Designing a nanobody against an AsnC/Lrp ligand-binding domain

The target was an AsnC/Lrp ligand-binding domain-containing transcription regulator from Nitrososphaeria: MSEAYVLLNVNYKKQSSVIDQIKLLSTVKAVKSVYGIYDLVVIFESDNLQQVKSEIDEKLPLIDGIENMTTLISVS

The starting nanobody, numbered sequentially along its chain, was: DVQLQESGGGLVQAGGSLRLSCAASGSVSDMNVLGWWRQAPGKEREFVARITSSGSILLADSVKGRFTISIDSAENTLALQMNRLKPEDTAVYYCFAERSPDYWGQGTQVTVSS

Predicted starting complex, target first:
């Protein structure tokens, strides 16, 4: 089981729409609103790391309203 | 149907700059997403930069502060200004447009020598 964390900044007018679209991604475990430099933390979890990477690289960037994206992949 | 044609690739020394252009046969303003992905030999294709119809810009972490994405509505082109290039930026760069279906260009080679 592999985990990845994606830290997002989002257009505040589009935050609800961004969250709704992220939740449709098959490897997303959770989406959390946070206080600080970033607005959202997206937690990905799957037995298939390649599927997680594909969603982060090919699907997540297509969501209108995401303005910054930083990916952290968990080791062990 | 939309056709995308990349240009501006080539060989450059590390620290140098290149400007990629992508000409579209359809209006770029009609696309939901316009962007650049790249693929190095033996690696999976990765996201570089995109701009949405609302003007929202997103850049990959590896290129922030070095690359700039823009649309020239008068020329109907998508551009990628690449500064302070590194050998790690060596790849085929693909222009991408999304408006159901997705459209990809044929790619342009960028090679950065040290």
């Amino acid at each position: 089981m592999s985990e990845a964390y994606v830290l997002l900044n989002v257009n505040y007018k589009k935050q609800s729409s961004v969250i709704d679209q992220i939740k449709l991604l098959s490897t997303v475990k959770a989406v959390k609103s946070v206080y600080g430099i970033y607005d959202l933390v997206v937690i990905f979890e799957s037995d298939n790391l390649q599927q997680v990477k594909s969603e982060i690289d090919e699907k997540l960037p297509l969501i209108d309203g995401i303005e910054n994206m930083t990916t952290l992949i968990s080791v062990s | 149907d939309v056709q995308l044609q990349e240009s501006g690739g080539g060989l450059v020394q590390a620290g140098g700059s290149l400007r990629l252009s992508c000409a579209a046969s359809g209006s770029v303003s009609d696309m939901n997403v316009l962007g650049w992905w790249r693929q190095a030999p033996g690696k999976e294709r990765e996201f570089v930069a995109r701009i949405t119809s609302s003007g929202s810009i997103l850049l990959a972490d590896s290129v922030k502060g070095r690359f700039t994405i823009s649309i020239d509505s008068a020329e109907n082109t998508l551009a990628l200004q690449m500064n302070r290039l590194k050998p790690e930026d060596t790849a085929v760069y693909y222009c991408f447009a999304e408006r159901s279906p997705d459209y990809w260009g044929q790619g342009t080679q960028v090679t950065v020598s040290s």

All structures and effects on binding described here were predicted by computer, not measured.

Mutant 1 carried V33G, I57L and F96D, and gave a large predicted loss against the starting design, which remained the current lead. Binder V33 (CDR1) and F96 (CDR3) had both rested against target L62, while binder I57 (CDR2) only grazed the target. The mutant could not be placed reliably, but glycine and aspartate would plausibly strip that leucine of its nonpolar cover.

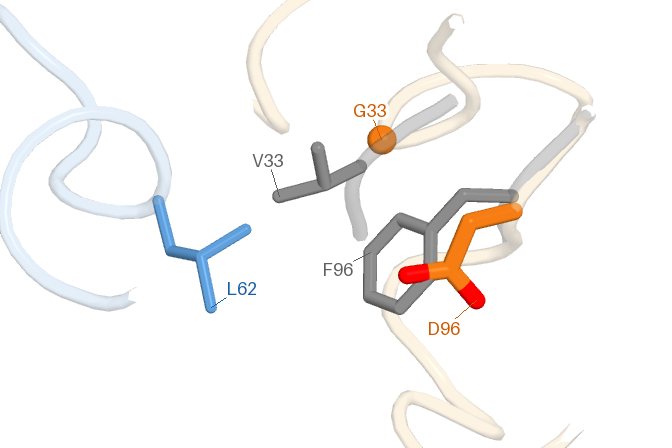
F96D and V33G near target L62, overlaid on the earlier pose, with old side chains gray, new ones orange and target residues blue. These views use one predicted model apiece and draw its polar contacts as dashes; the text follows the consensus of the predictions, so the two can differ.

Mutant 2 combined S56N in CDR2 with E98Y in CDR3, and was expected to hurt binding badly. Binder S56 had hydrogen-bonded to the backbone of target I66, whereas E98 had no stable contact. No dependable pose emerged, though the longer asparagine may have been unable to reproduce the serine's bond.

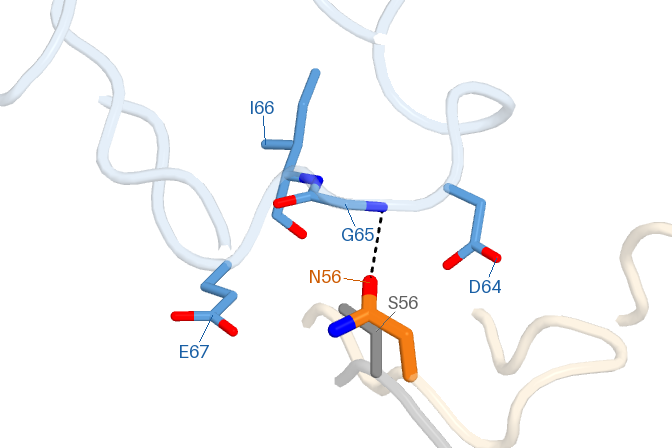
S56N beside target D64, G65, I66 and E67.

Mutant 3, with V33I, T52N and E98A, brought a clear predicted loss. Binder T52, in CDR2, had lain against target D64 and hydrogen-bonded to it. Asparagine lacks threonine's compact branched shape, and isoleucine adds bulk beside target L62. Either could have mattered, but the new contacts were uncertain.

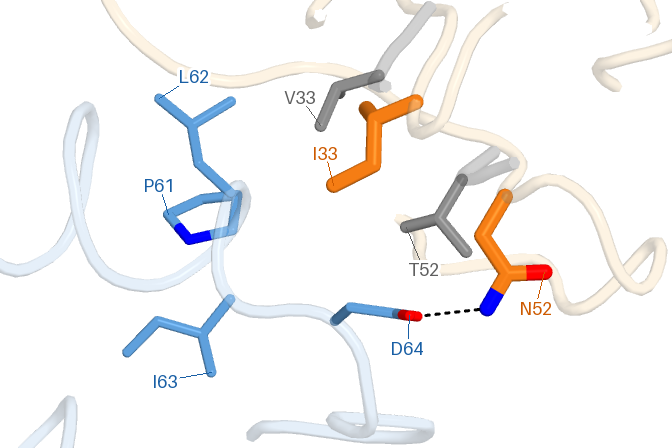
T52N and V33I with target P61, L62, I63 and D64.

In mutant 4, R50Q, S54T and L58Y produced a large predicted loss. All lay in CDR2. Binder R50 had hydrogen-bonded to the backbone of target P61, I63 and I66, binder S54 had bonded to target K14 and D64, and binder L58 had covered target P61, I66, N68 and M69. The pose became unreliable, perhaps partly because glutamine lacks arginine's reach and array of hydrogen-bond donors.

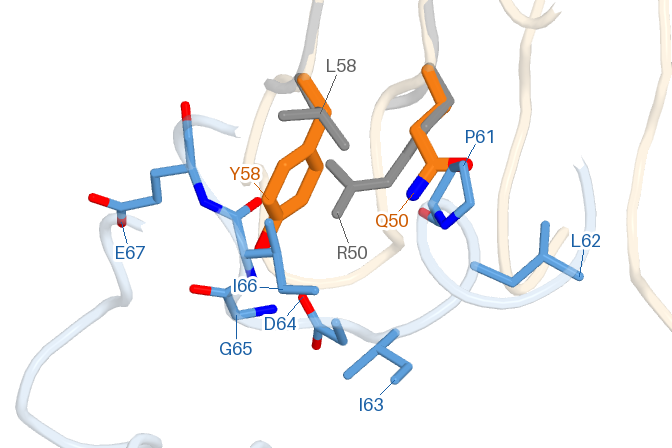
L58Y and R50Q overlaid on the earlier pose, with target P61 through E67.

Mutant 5 introduced V33T, I57Q and F96Q, which together were expected to hurt greatly. Its placement was unresolved. Threonine resembles valine in shape, but like glutamine it is polar, so the nonpolar surface that had met target L62 was probably eroded, as in mutant 1.

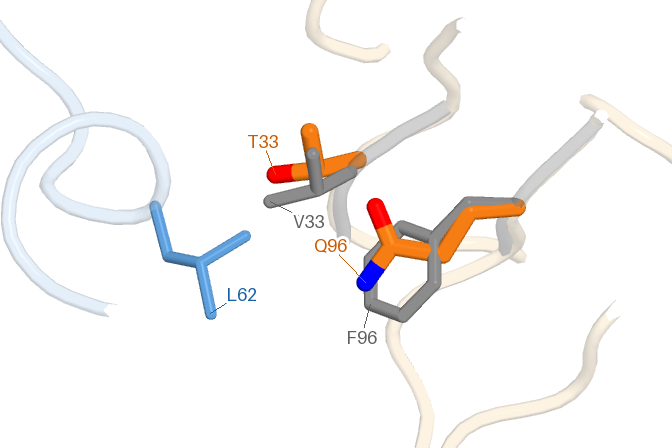
V33T and F96Q overlaid on the earlier pose, near target L62.

For mutant 6, R50L and L58P, the predicted loss was again large, and no credible complex was obtained. A leucine side chain cannot donate the hydrogen bonds that binder R50 had made to the target backbone. Proline at binder position 58 would offer less reach toward target M69 and might also distort the nanobody's strand.

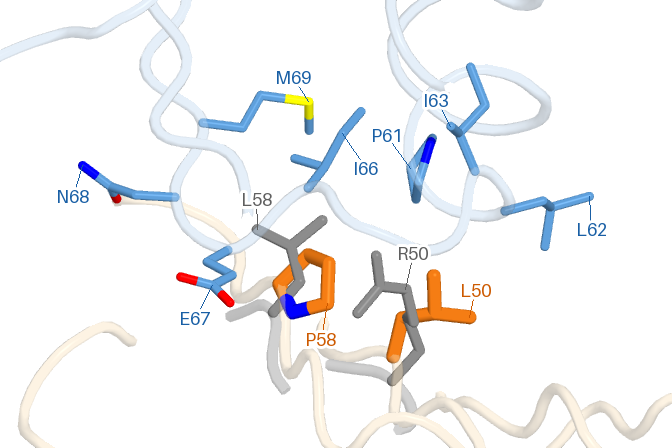
L58P and R50L overlaid on the earlier pose, with target residues including P61, I66 and M69.

Mutant 7 contained V33M, T52N and S54D, and was expected to hurt binding severely. Binder T52 and S54 had both bonded to target D64. An aspartate at 54 might attract target K14, but it would also face the negative charge of D64. Without a trustworthy pose, that repulsion remained a conjecture.

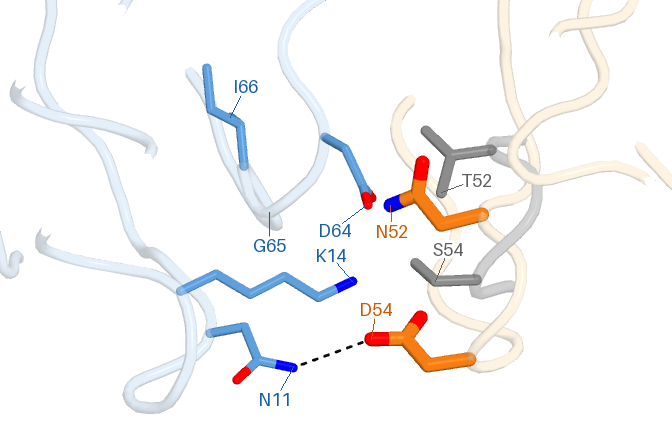
T52N and S54D with target N11, K14, D64, G65 and I66.

With R50W, S56Q and L58T, mutant 8 suffered a large predicted loss. The original binder residues had all engaged target I66, by backbone hydrogen bonds or by packing. The new arrangement was undetermined, but rigid tryptophan seemed a poor stand-in for arginine, and threonine would cover less surface than leucine.

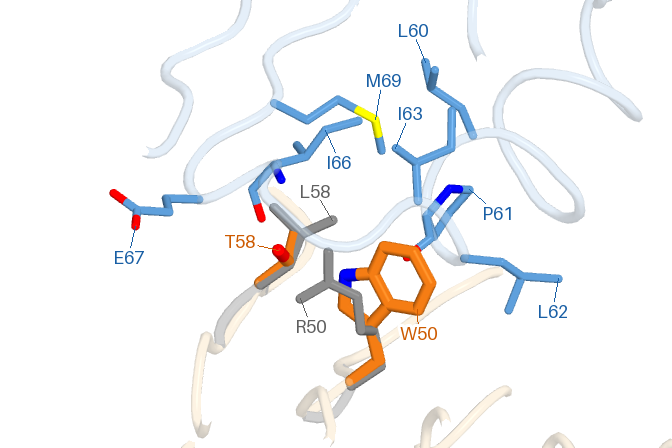
L58T and R50W overlaid on the earlier pose, with target residues including P61, I63, I66 and M69.

Mutant 9 joined R50Y, T52N and S56I, for another heavy predicted loss. These substitutions altered the binder's hydrogen-bonding partners for the target stretch from P61 to I66. Tyrosine has only a hydroxyl to offer and isoleucine has no polar side-chain group, which may explain why no convincing pose was found.

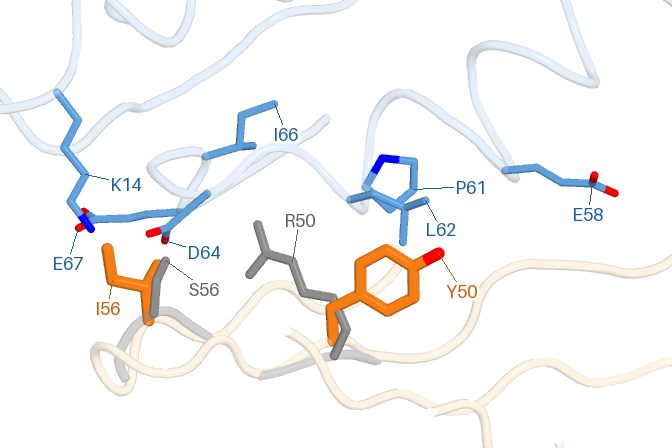
R50Y and S56I overlaid on the earlier pose, with target residues including P61, D64 and I66.

Mutant 10 paired T52V with I57T. It gave a clear predicted gain and became the current lead. Binder V52 still rested on target D64, though without a hydrogen bond, and binder T57 only brushed target E67. The hydrogen bonds from binder S54 and S56 also disappeared. These contacts did not explain the gain, but they suggested that a side chain shaped like threonine could serve at 52 without a hydroxyl.

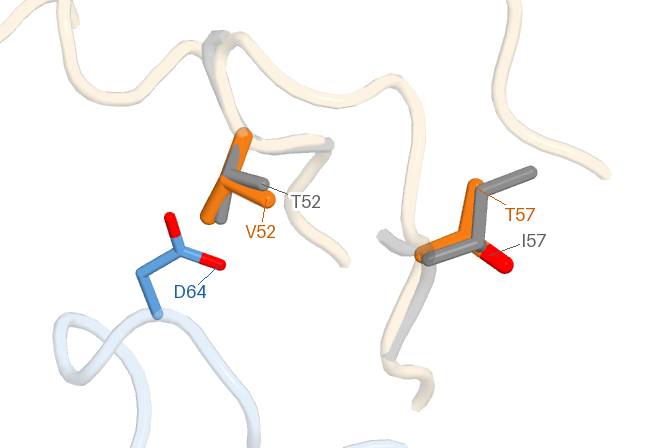
T52V and I57T, with target D64.

Mutant 11 added L58M and F96Y to this lead, and the pair was expected to hurt considerably. Binder L58 had spread over target P61, I66, N68 and M69, and binder F96 had met target L62. Methionine is more flexible than leucine and tyrosine adds a hydroxyl. The lack of a reliable pose hinted that at least one site tolerated even modest change poorly.

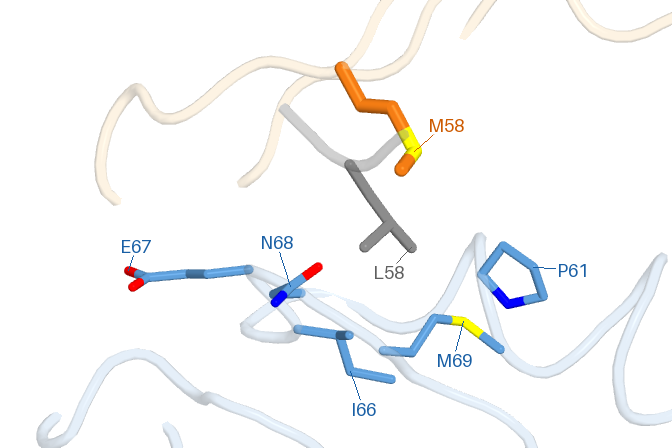
L58M with target P61, I66, E67, N68 and M69.

A large predicted loss followed V33H and S54E in mutant 12. In the current lead, binder V33 touched target L62, while binder S54 only skimmed target K14 and D64. The new contacts could not be established. Histidine would bring a polar ring to the leucine, and glutamate a like charge toward D64.

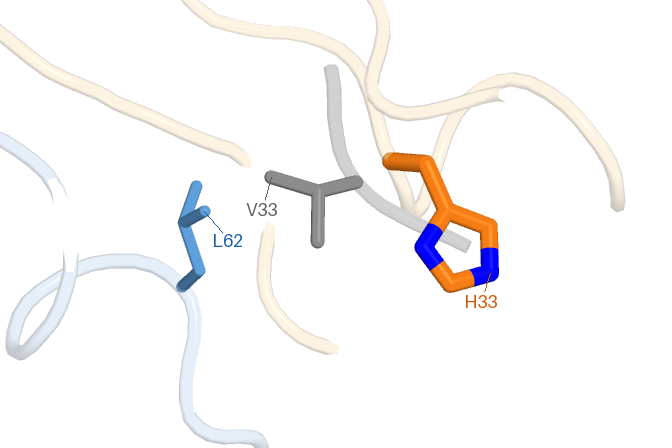
V33H overlaid on the earlier pose, near target L62.

Mutant 13, carrying R50N and V52Y, was expected to hurt sharply and had no well-defined pose. Asparagine was probably too short to span the target backbone from P61 to I66 as binder R50 had. Tyrosine may have been too large for the spot where binder V52 met target D64.

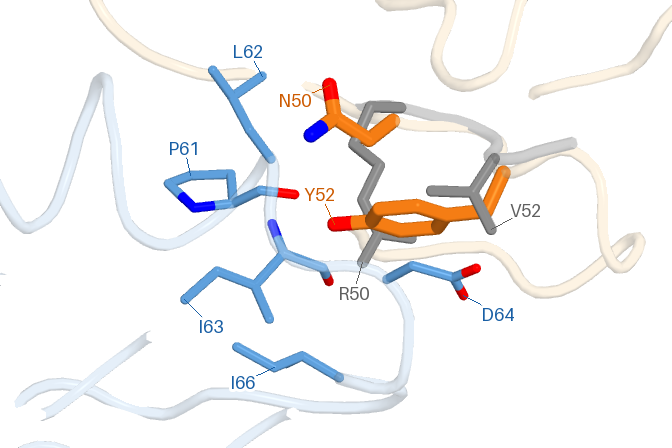
R50N and V52Y overlaid on the earlier pose, with target P61, L62, I63, D64 and I66.

In mutant 14, R50Y, S56R and L58F led to a steep predicted loss. Binder S56 had been only lightly engaged in this lead, but R50 still bonded to the target backbone and L58 still covered the patch around target P61 and I66. Larger or more rigid side chains might have crowded this region, although the pose was too uncertain to tell.

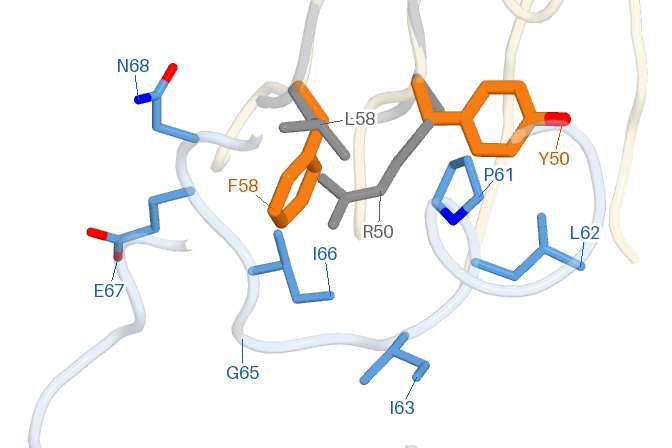
L58F and R50Y overlaid on the earlier pose, with target residues including P61, I63, I66 and N68.

Mutant 15 carried the reversions V52T and T57I together with P101R in CDR3. It produced a clear predicted gain and took over as the current lead. Binder T52 recovered its hydrogen bond to target D64, binder S54 bonded again to target K14 and D64, and binder L58 extended its packing to target E67. The restored bonds may have helped, whereas neither proline nor arginine at 101 made a lasting target contact.

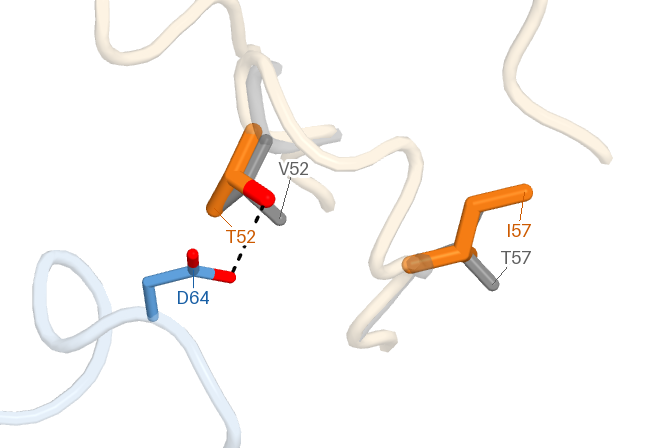
V52T and T57I, with target D64.

Mutant 16 brought in N32K (CDR1), S56D and I57T, and showed a large predicted loss. Binder D56 traded serine's backbone bond to target I66 for a salt bridge with target K14, but also sat close to the acidic target residues D64 and E67. Repulsion may have outweighed the new attraction. Binder position 32 still had no stable contact, and 57 remained peripheral.

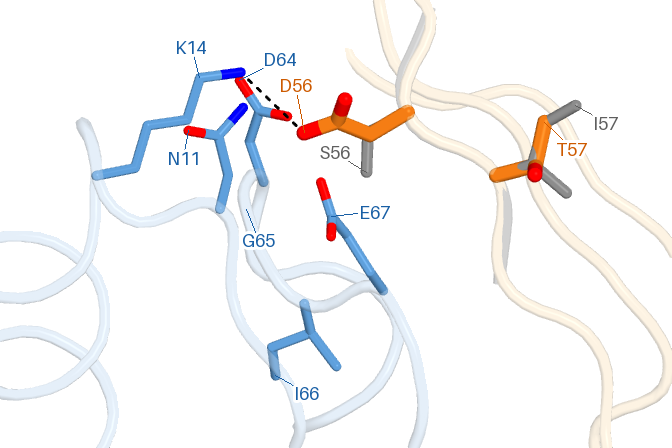
S56D and I57T with target residues including K14, D64, I66 and E67.

S56P and I57D, in mutant 17, were expected to hurt substantially. Binder P56 leaned on target E67 instead of bonding to target I66, and binder D57 scarcely reached E67. Binder T52 and S54 lost their hold on target D64. In the framework, binder D61 gained a bond to the backbone of target T71, but binder E46 came near the like-charged target D57. The pattern suggested a shifted, less favorable fit.

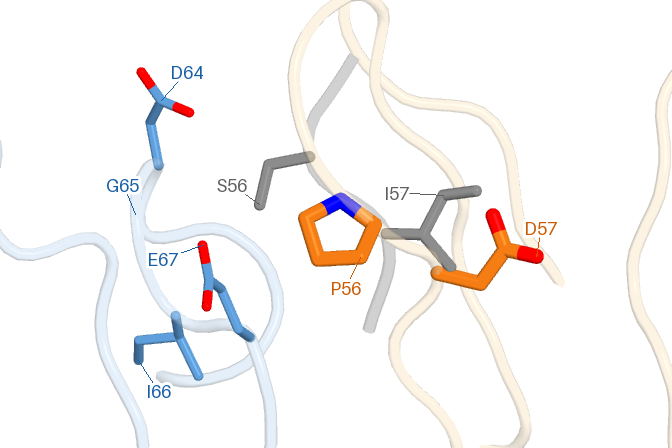
S56P and I57D with target D64, G65, I66 and E67.

Mutant 18 combined S54E, S56K and L58E, at a large predicted cost to binding. No reliable pose remained. Long charged side chains had replaced both hydrogen-bonding serines, and a carboxylate had replaced the leucine covering target P61, I66 and M69. The glutamates may also have been repelled by target D64 and E67.

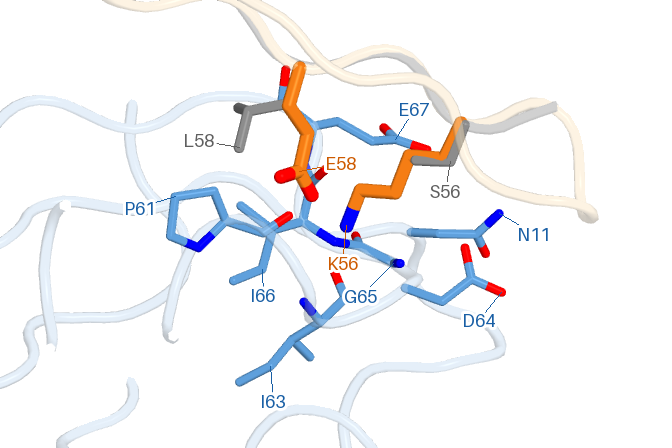
L58E and S56K overlaid on the earlier pose, with target residues including P61, D64, I66 and E67.

Mutant 19, with V33M, T52L and S56T, gave a large predicted loss. Each substitution enlarged a small binder residue, facing target L62, D64 and I66 respectively. Crowding was a plausible cause, though the new contacts could not be resolved.

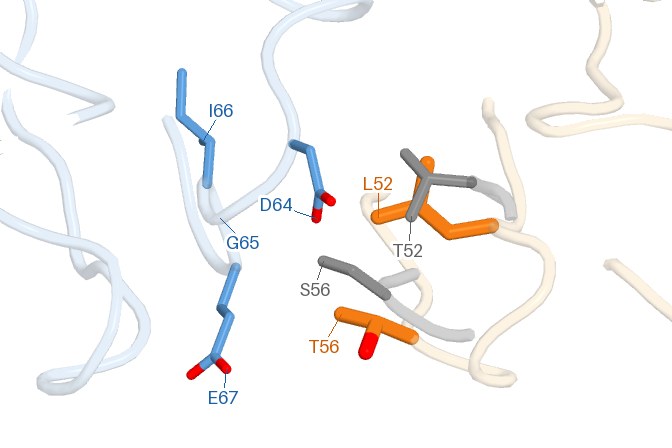
S56T and T52L with target D64, G65, I66 and E67.

The best design overall was mutant 15: DVQLQESGGGLVQAGGSLRLSCAASGSVSDMNVLGWWRQAPGKEREFVARITSSGSILLADSVKGRFTISIDSAENTLALQMNRLKPEDTAVYYCFAERSRDYWGQGTQVTVSS

It showed a large predicted gain over the start, with moderate confidence in its modelled interface. Because the substitutions of mutant 10 had been reversed, it differed from the start only by P101R. The net gain therefore belonged to that substitution, although no direct contact explained it. An indirect effect on CDR3 shape or overall charge was possible.

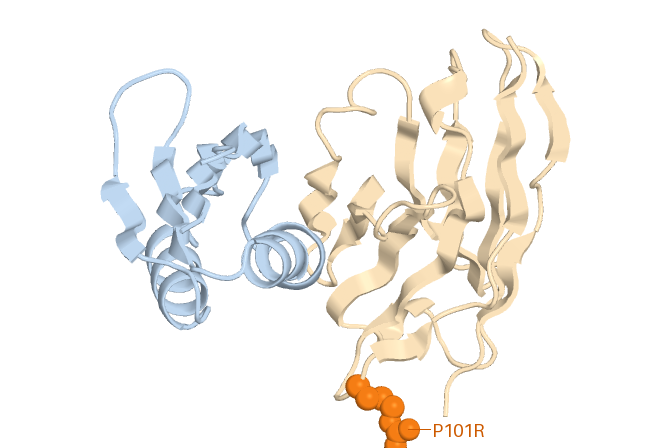
The final complex, with the target pale blue, the binder pale orange and the side chain that differs from the start as orange spheres.

Taken together, the predictions favored a binder that kept its grip on the target from P61 to M69. That meant arginine at binder position 50 for the backbone of target P61, I63 and I66, leucine at 58 for the neighboring surface, and nonpolar valine at 33 and phenylalanine at 96 for target L62. Around target K14, D64 and I66, they favored small side chains: threonine or possibly valine at 52, and serines at 54 and 56. Arginine was preferred to proline at 101.

The framework supplied further contacts that were never varied. Binder W37 and F47 met target D57, P61 and L62, binder E44 bonded to target Q50, binder R45 formed a salt bridge with target E58, and binder D61 and K64 bonded to target T70 and N68, respectively.

Since substitutions were made in groups, the individual warnings remained inferences. The predictions disfavored replacing binder R50 or L58, putting polar groups against target L62, adding bulk at binder positions 52, 54 and 56, and placing acidic side chains near target D64 and E67.